The target is a G-D-S-L family lipolytic protein from Bacteroidota.

Target sequence: MKYNRLIAFILFLAFHFPVLAQENEHHFANAIREFREIDKTNPPKPGSVLFIGSSSFTIWTDLEKYFPDIDIINRAFGGSTLSDQIYFAGDVVFPYLPRQIVIYCGENDLAFDDQLTTDEVFERFLTLYKIIRSELPDVSVLYVSMKPSPDRWHLAERFYEANRRIQRFIDEEQSLIYIDIWDSMLDSNGNPDPSLFLEDMLHMNEKGYDIWKKALEDKLIK

Starting nanobody, numbered sequentially along the chain: QVQLQESGGGLVQPGGSLRLSCAASGSIFFIQLMGWYRQAPGKQREQVATISYGGMTFYADSVKGRFTISRDNAKNTVYLQMNSLKPEDTAVYYCNAKAFESRGDMEESWGQGTQVTVSS

Computed backbone of the complex, before any changes:
Amino acid sequence: MKYNRLIAFILFLAFHFPVLAQENEHHFANAIREFREIDKTNPPKPGSVLFIGSSSFTIWTDLEKYFPDIDIINRAFGGSTLSDQIYFAGDVVFPYLPRQIVIYCGENDLAFDDQLTTDEVFERFLTLYKIIRSELPDVSVLYVSMKPSPDRWHLAERFYEANRRIQRFIDEEQSLIYIDIWDSMLDSNGNPDPSLFLEDMLHMNEKGYDIWKKALEDKLIK
Amino acid sequence: QVQLQESGGGLVQPGGSLRLSCAASGSIFFIQLMGWYRQAPGKQREQVATISYGGMTFYADSVKGRFTISRDNAKNTVYLQMNSLKPEDTAVYYCNAKAFESRGDMEESWGQGTQVTVSS
Repeated sequence: MKYNRLIAFILFLAFHFPVLAQENEHHFANAIREFREIDKTNPPKPGSVLFIGSSSFTIWTDLEKYFPDIDIINRAFGGSTLSDQIYFAGDVVFPYLPRQIVIYCGENDLAFDDQLTTDEVFERFLTLYKIIRSELPDVSVLYVSMKPSPDRWHLAERFYEANRRIQRFIDEEQSLIYIDIWDSMLDSNGNPDPSLFLEDMLHMNEKGYDIWKKALEDKLIK
Repeated sequence: QVQLQESGGGLVQPGGSLRLSCAASGSIFFIQLMGWYRQAPGKQREQVATISYGGMTFYADSVKGRFTISRDNAKNTVYLQMNSLKPEDTAVYYCNAKAFESRGDMEESWGQGTQVTVSS
């Protein structure tokens, strides 16, 4: 497989670059180094359920308590985009040999770039998925839809359109499941329910995570 | 690490105005929430106003209608326009930010504070 040899080359070059390339390292390189330190101190169990993506998973610090019968690894890093997940797939996915991957990412891609189209966000998701599937042919993958939030409600049409595009692809795929949390996070008027969010009106409180728990709990592999 | 630098404090007469500024620097990618807190002598620190990246604001009841918070996301800078100042507004004003650092974690940062004194 062509990707396996490319991934090995990239990891080999990354190992040789730390001494020479410190000035040009990726702005999330520190997040990756922190994960490496966590792995040394608390080695992850192979075949776990792996959560990757952005800040909604990063901030879910008690995630394991929501799913106590499931071995969970959380390697999300806040502020990240699907492009960042693609760049770091060899660091945050493949070393863990997961039986299942749960993805929350794409919201920041649209929020940080007004020129990015929903088709381009979909193409980033598809690229990430194909890299994962190429290396882990049998892994189960869940994609959690981008959420409605008061702070980003001006992006709602773009989020919803991208969600629909991703869902249409997933409906045609084996071992890929779409987890839709959009409607459950709206109030009776069709607006984002502010009671689900922290002060920043973007990140969830415990009530918001209870909704995500209910959406995920029957889909996670024990 | 986010570093916050306040400016704009000073001495002003009752009814006067001041504008506080706070610039964030350091290894920052994204600051979701910025705001102002204050602490008067012998009192607990209290929230004055906050503003999210998307522009959602909160104001303490004691300052509503007199203070306006704003931010410039491109400069990572938050402002507090303080009008109709009262002696009760005398305090050290602290800038606060909640940001995702290069490690990917959310971290809270505080400035060193700027003194606002309202007296005749």

All structures and outcomes here are computed predictions, and none comes from a binding measurement.

## Design 1: Phe100Leu

In the starting nanobody, our first template, CDR3 residue Phe100 rests against the target's Ser55, Ile59, Gly78 and His203. What does Phe100Leu do?

Prediction: Binding is predicted to diminish sharply. The nanobody cannot be placed on the target with confidence, so there are no new contacts to read. Leucine keeps the hydrophobic character, which suggests that shape or surroundings also matter here. The template stays.

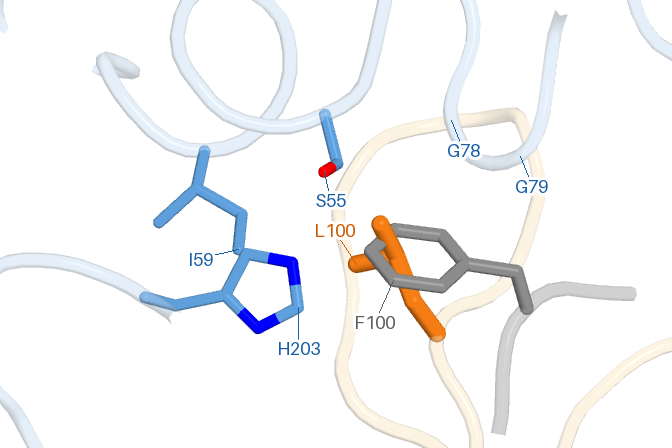
Phe100Leu, with the old side chain in gray, the new one in orange, and target residues Ser55, Ile59, Gly78, Gly79 and His203 in blue. Only one of the repeated predictions is pictured each time, with dashes for its possible hydrogen bonds; a bond that most other predictions lack is treated as absent in the text.

## Design 2: Edits at 32, 52, 101 and 103

The binder's Gln32 and Ser52 both hydrogen-bond to target Asp151 and lie against Asp200; Gln32 also bonds to the Asp200 backbone and touches Leu202. Binder Glu101 and Arg103 only graze the target between Phe28 and Glu34. How do Gln32Asn, Ser52Arg, Glu101Trp and Arg103His fare together?

Prediction: This is a much poorer predicted binder, with no reliable pose, and it is set aside. Shortening one partner of Asp151 while enlarging another may disrupt the hydrogen bonding, but no single edit can be blamed.

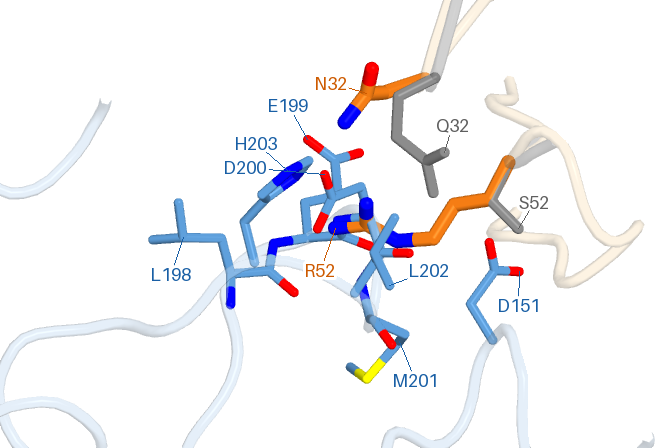
Gln32Asn and Ser52Arg, laid onto the earlier pose, near target Asp151 and Leu198 through His203.

## Design 3: Met56Ile

Met56, in CDR2, lies against target Pro150, Asp151 and Met201. What follows from Met56Ile?

Prediction: The edit is computed to be favorable, and this design becomes the template. Ile56 retains only the Met201 contact, so the contacts alone do not explain the gain. A stiffer hydrophobic side chain may give up less freedom on settling against methionine.

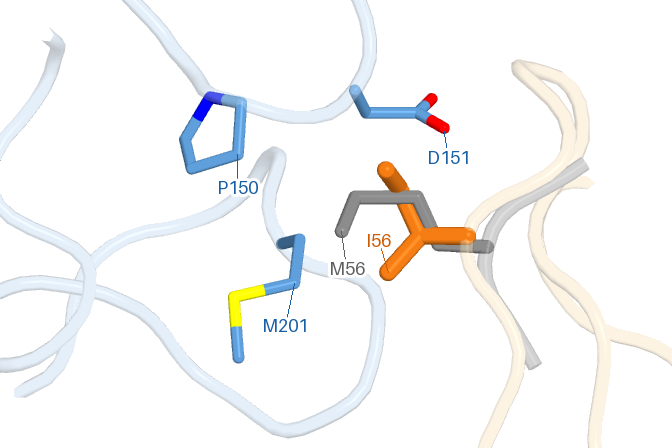
Met56Ile beside target Pro150, Asp151 and Met201.

## Design 4: Gly104Tyr

Gly104, in CDR3, shares a backbone-to-backbone hydrogen bond with target Gly78. What happens when Gly104Tyr adds an aromatic side chain?

Prediction: The design comes out far behind in the prediction, and its placement is uncertain. Glycine permits close approaches and backbone angles that are difficult for other residues, and the loop may rely on either. Gly104 stays.

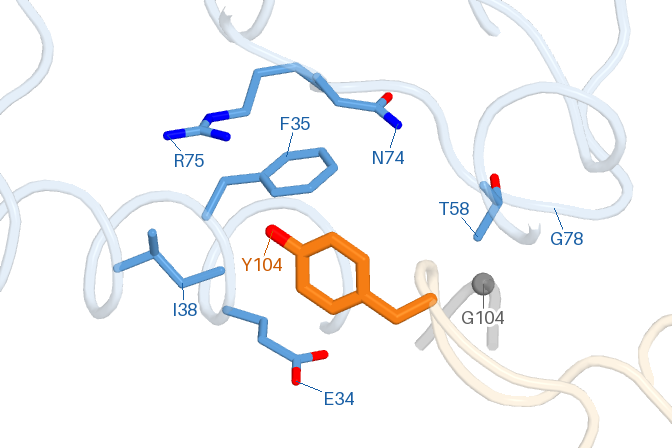
Gly104Tyr, laid onto the earlier pose, among target residues including Glu34, Phe35, Ile38 and Gly78.

## Design 5: Edits at 54, 58, 100 and 102

In the template, the Gly54 backbone hydrogen-bonds to target Asp151, and Phe58 brushes target Glu199. Phe100 meets target Ser55, Gly78 and His203, while Ser102 hydrogen-bonds to target Asn30. What is the joint effect of Gly54Asp, Phe58Ile, Phe100Gln and Ser102Tyr?

Prediction: The set is predicted to be strongly deleterious and is not kept. No trustworthy pose emerges. A new negative charge near Asp151 or a polar group at 100 could be responsible, though the effects cannot be separated.

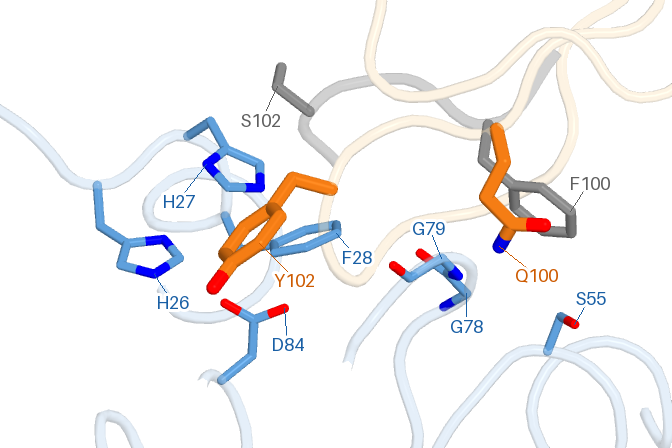
Phe100Gln and Ser102Tyr, laid onto the earlier pose, near target His27, Phe28, Ser55 and Gly78.

## Design 6: Gln32Tyr

Gln32, in CDR1, hydrogen-bonds to target Asp151 and sits against Asp200 and Leu202. How does Gln32Tyr compare?

Prediction: It is computed to be highly unfavorable, leaving the binding mode unresolved. A rigid ring may be too bulky where flexible glutamine fits between target loops. The template keeps Gln32.

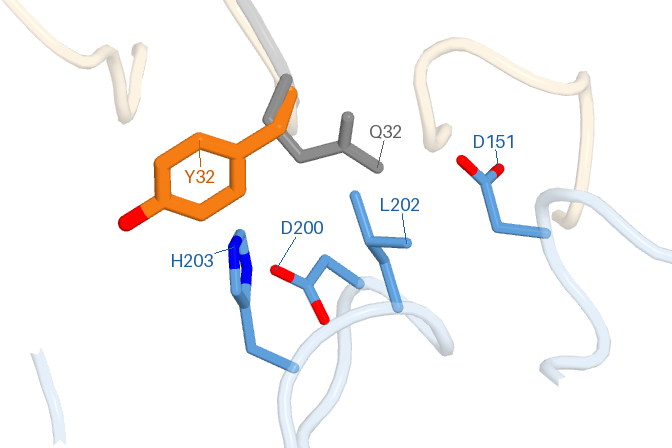
Gln32Tyr with target Asp151, Asp200, Leu202 and His203.

## Design 7: Ile56Lys

The binder's Ile56 leans on target Met201, in a region with several acidic residues. What does the positive charge of Ile56Lys bring?

Prediction: Predicted binding falls steeply, and no dependable pose is found. Methionine and isoleucine are both accommodated here, so the immediate surface probably prefers a nonpolar partner despite the nearby acids. Ile56 is retained.

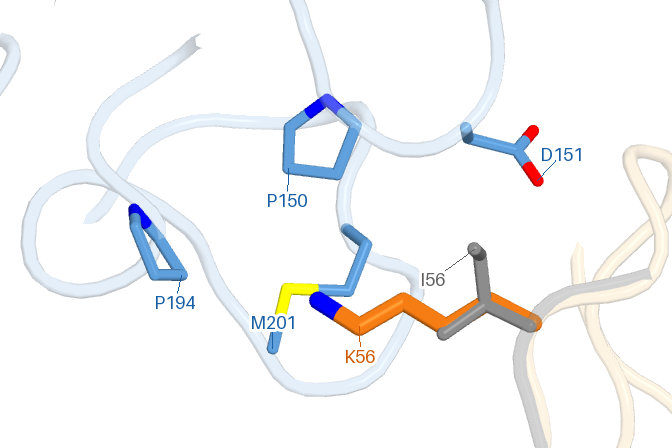
Ile56Lys, laid onto the earlier pose, with target Pro150, Asp151, Pro194 and Met201.

## Design 8: Gly104His

Binder Gly104 still pairs its backbone with that of target Gly78. Where does Gly104His leave the design?

Prediction: It comes out behind in the prediction, so the template is unchanged. His104 hydrogen-bonds to target Glu34, and binder Arg103 gains contact with target Ala31 and Phe35. However, the Gly78 bond disappears, as does the bond from binder Ser102 to target Asn30. The loop seems to shift to house the ring, at a cost the new contacts do not repay.

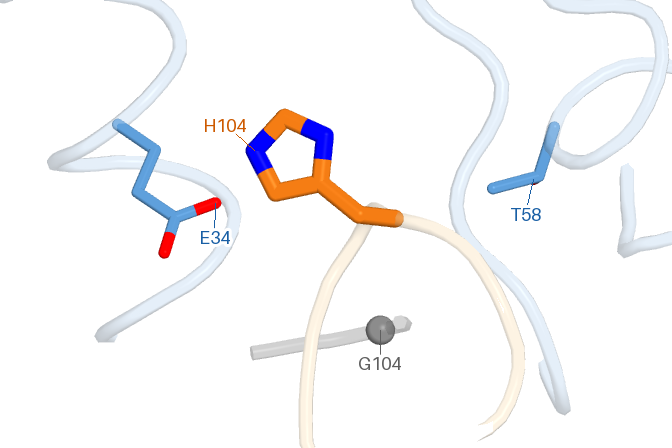
Gly104His near target Glu34 and Thr58, with the earlier binder laid onto the new pose.

## Design 9: Ser52Thr

Ser52, in CDR2, hydrogen-bonds to target Asp151 and touches Asp200. What difference does the extra methyl group of Ser52Thr make?

Prediction: The edit is predicted to boost binding and joins the template. Thr52 keeps both interactions, and its branch may steady the hydroxyl. Other changes could also contribute: binder Phe30 reaches target Leu202, Gln32 reaches target His203, and Ser102 forms a backbone hydrogen bond with target Gly78. In exchange, Gln32 lets go of target Asp151 and Leu202, and binder Leu33 leaves Asp200.

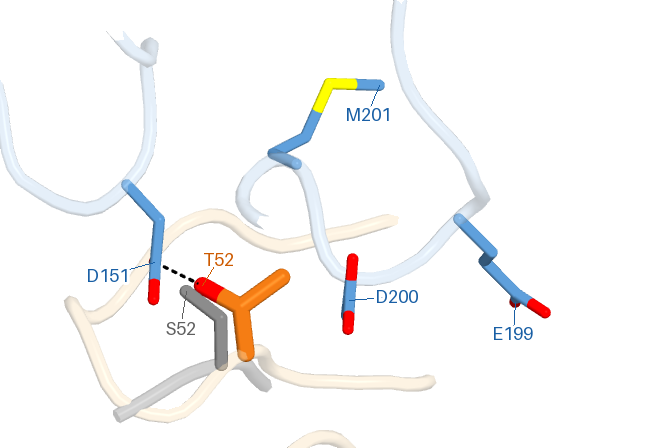
Ser52Thr beside target Asp151, Glu199, Asp200 and Met201.

## Design 10: Phe30Asp

Phe30, in CDR1, now nestles against target Phe112 and Leu202. What comes of Phe30Asp?

Prediction: The result is a far poorer predicted binder, and the template stands. Asp30 only skims target Phe112 and Arg152, and binder Phe29 loses contact with target Gly79. The likely cost is lost hydrophobic packing, which nothing else in this design makes up for.

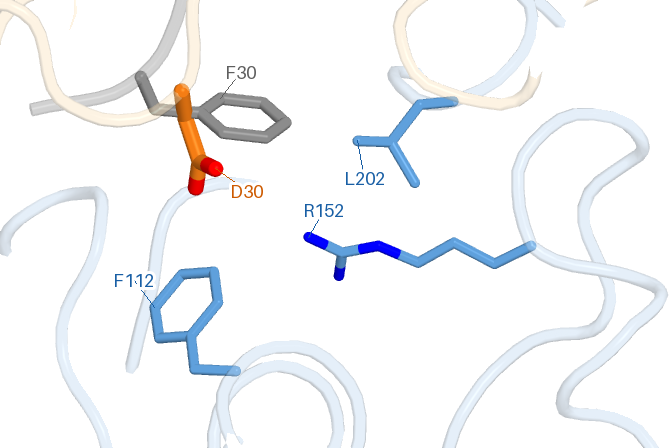
Phe30Asp with target Phe112, Arg152 and Leu202.

## Design 11: Tyr53Val

Tyr53, in CDR2, makes only glancing contact with target Asp151. How does the design respond to Tyr53Val?

Prediction: The edit is computed to be very unfavorable and is dropped. Val53 touches Asp151 just as lightly, while binder Phe30 loses target Leu202. These contacts hardly account for so large an effect; perhaps the tyrosine supports the binder's own loops.

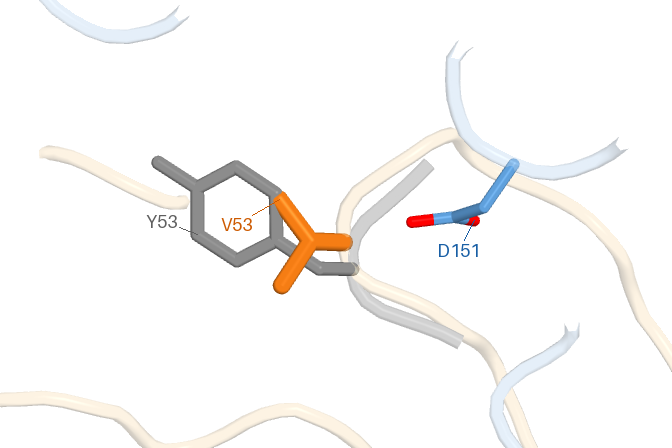
Tyr53Val next to target Asp151.

## Design 12: Edits at 30, 58, 100 and 102

Binder Phe30 contacts target Phe112 and Leu202, Phe58 has no consistent partner, and Phe100 meets target Ile59 and His203. Ser102 touches target Phe28 and bonds to the Gly78 backbone. What do Phe30Asp, Phe58Asn, Phe100Val and Ser102Ala do in combination?

Prediction: Together they are predicted to be beneficial, and all four enter the template. Val100 fits against target Ser55, Gly78 and His203. Ala102 keeps both of serine's interactions, neither of which needs a hydroxyl. Asp30 just grazes Phe112, and Asn58 still lacks a steady contact. Elsewhere, binder Ile28, Leu33 and Arg103 pick up target His27, Asp200 and Ala31, respectively.

Smaller CDR3 side chains may let the nanobody seat differently, but no edit earns individual credit. Phe30Asp was strongly deleterious alone in the prediction, so its cost is either outweighed or dependent on context.

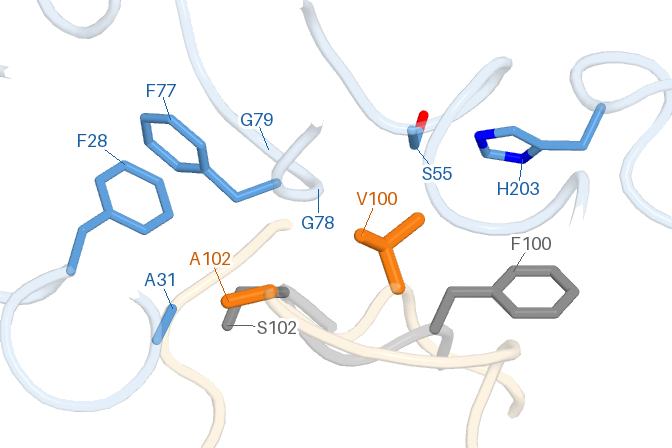
Ser102Ala and Phe100Val among target residues including Phe28, Ser55, Gly78 and His203.

## Design 13: Edits at 52, 100, 105 and 106

Binder Thr52 bonds to target Asp151 and touches Asp200 and Met201, while Val100 contacts target Ser55, Gly78 and His203. Asp105 lightly brushes target Ile59 and Thr61, as Met106 does Ile59, Asp200 and His203. How do Thr52Ser, Val100Phe, Asp105Tyr and Met106Pro fare?

Prediction: The combination is predicted to diminish binding and is not carried forward. Ser52 loses Met201, Phe100 trades Ser55 and Gly78 for Ile59, and neither Tyr105 nor Pro106 holds a steady contact. Looser packing is a plausible cause, though proline could also constrain the loop.

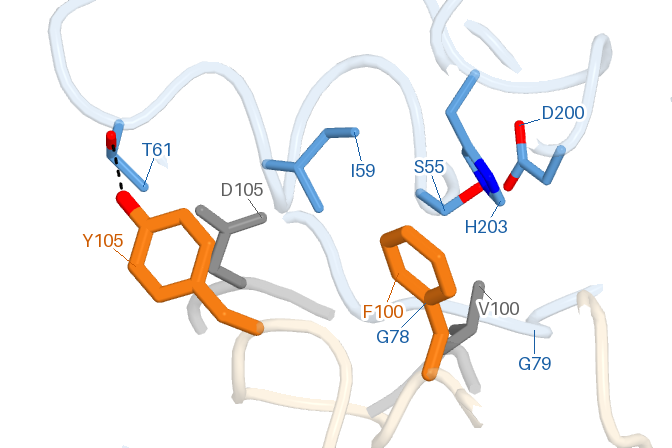
Val100Phe and Asp105Tyr near target Ser55, Ile59, Thr61, Gly78 and His203.

## Design 14: Thr52Asn

The template's Thr52 offers a hydrogen bond to target Asp151 while resting on Asp200 and Met201. What happens with another polar side chain, in Thr52Asn?

Prediction: This design comes out far behind in the prediction, with no credible pose, so Thr52 remains. Serine and threonine both suit the site, suggesting that it needs a short hydroxyl whose geometry an amide cannot match.

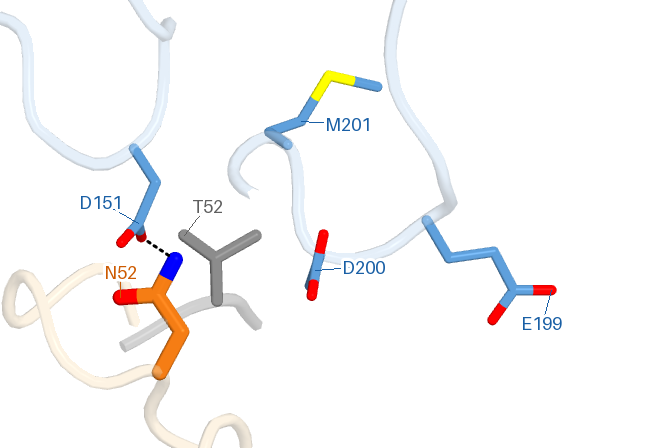
Thr52Asn with target Asp151, Glu199, Asp200 and Met201.

## What the predictions favor

Design 12 is the best overall, and a far better predicted binder than the start. It carries Phe30Asp, Ser52Thr, Met56Ile, Phe58Asn, Phe100Val and Ser102Ala.

Its sequence: QVQLQESGGGLVQPGGSLRLSCAASGSIFDIQLMGWYRQAPGKQREQVATITYGGITNYADSVKGRFTISRDNAKNTVYLQMNSLKPEDTAVYYCNAKAVEARGDMEESWGQGTQVTVSS

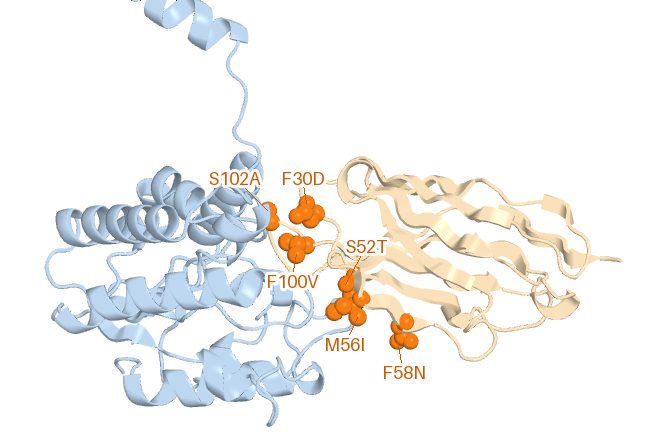
The whole final complex, with the target in pale blue, the binder in pale orange, and side chains that differ from the start as orange spheres.

In CDR2, the predictions favor a short hydroxyl at 52, preferably threonine, which joins the Gly54 backbone in bonding to target Asp151. Position 56 suits a hydrophobic residue such as isoleucine, against target Pro150 and Met201.

In CDR1, nonpolar Ile28 and Phe29 cover target His27, Phe28 and Gly79, while Gln32 and Leu33 line the target loop bearing Glu199, Asp200 and His203.

In CDR3, the favored combination has compact Val100 and Ala102 beside target Gly78. Positively charged Lys98 and Arg103 form modelled salt bridges with target Glu199 and Glu34, respectively, although neither is tested alone.

The predictions argue against rings at 32 or 104, asparagine at 52, lysine at 56, leucine at 100, and aspartate at 30 without its accompanying edits. They also favor keeping Tyr53, however little of the target it touches.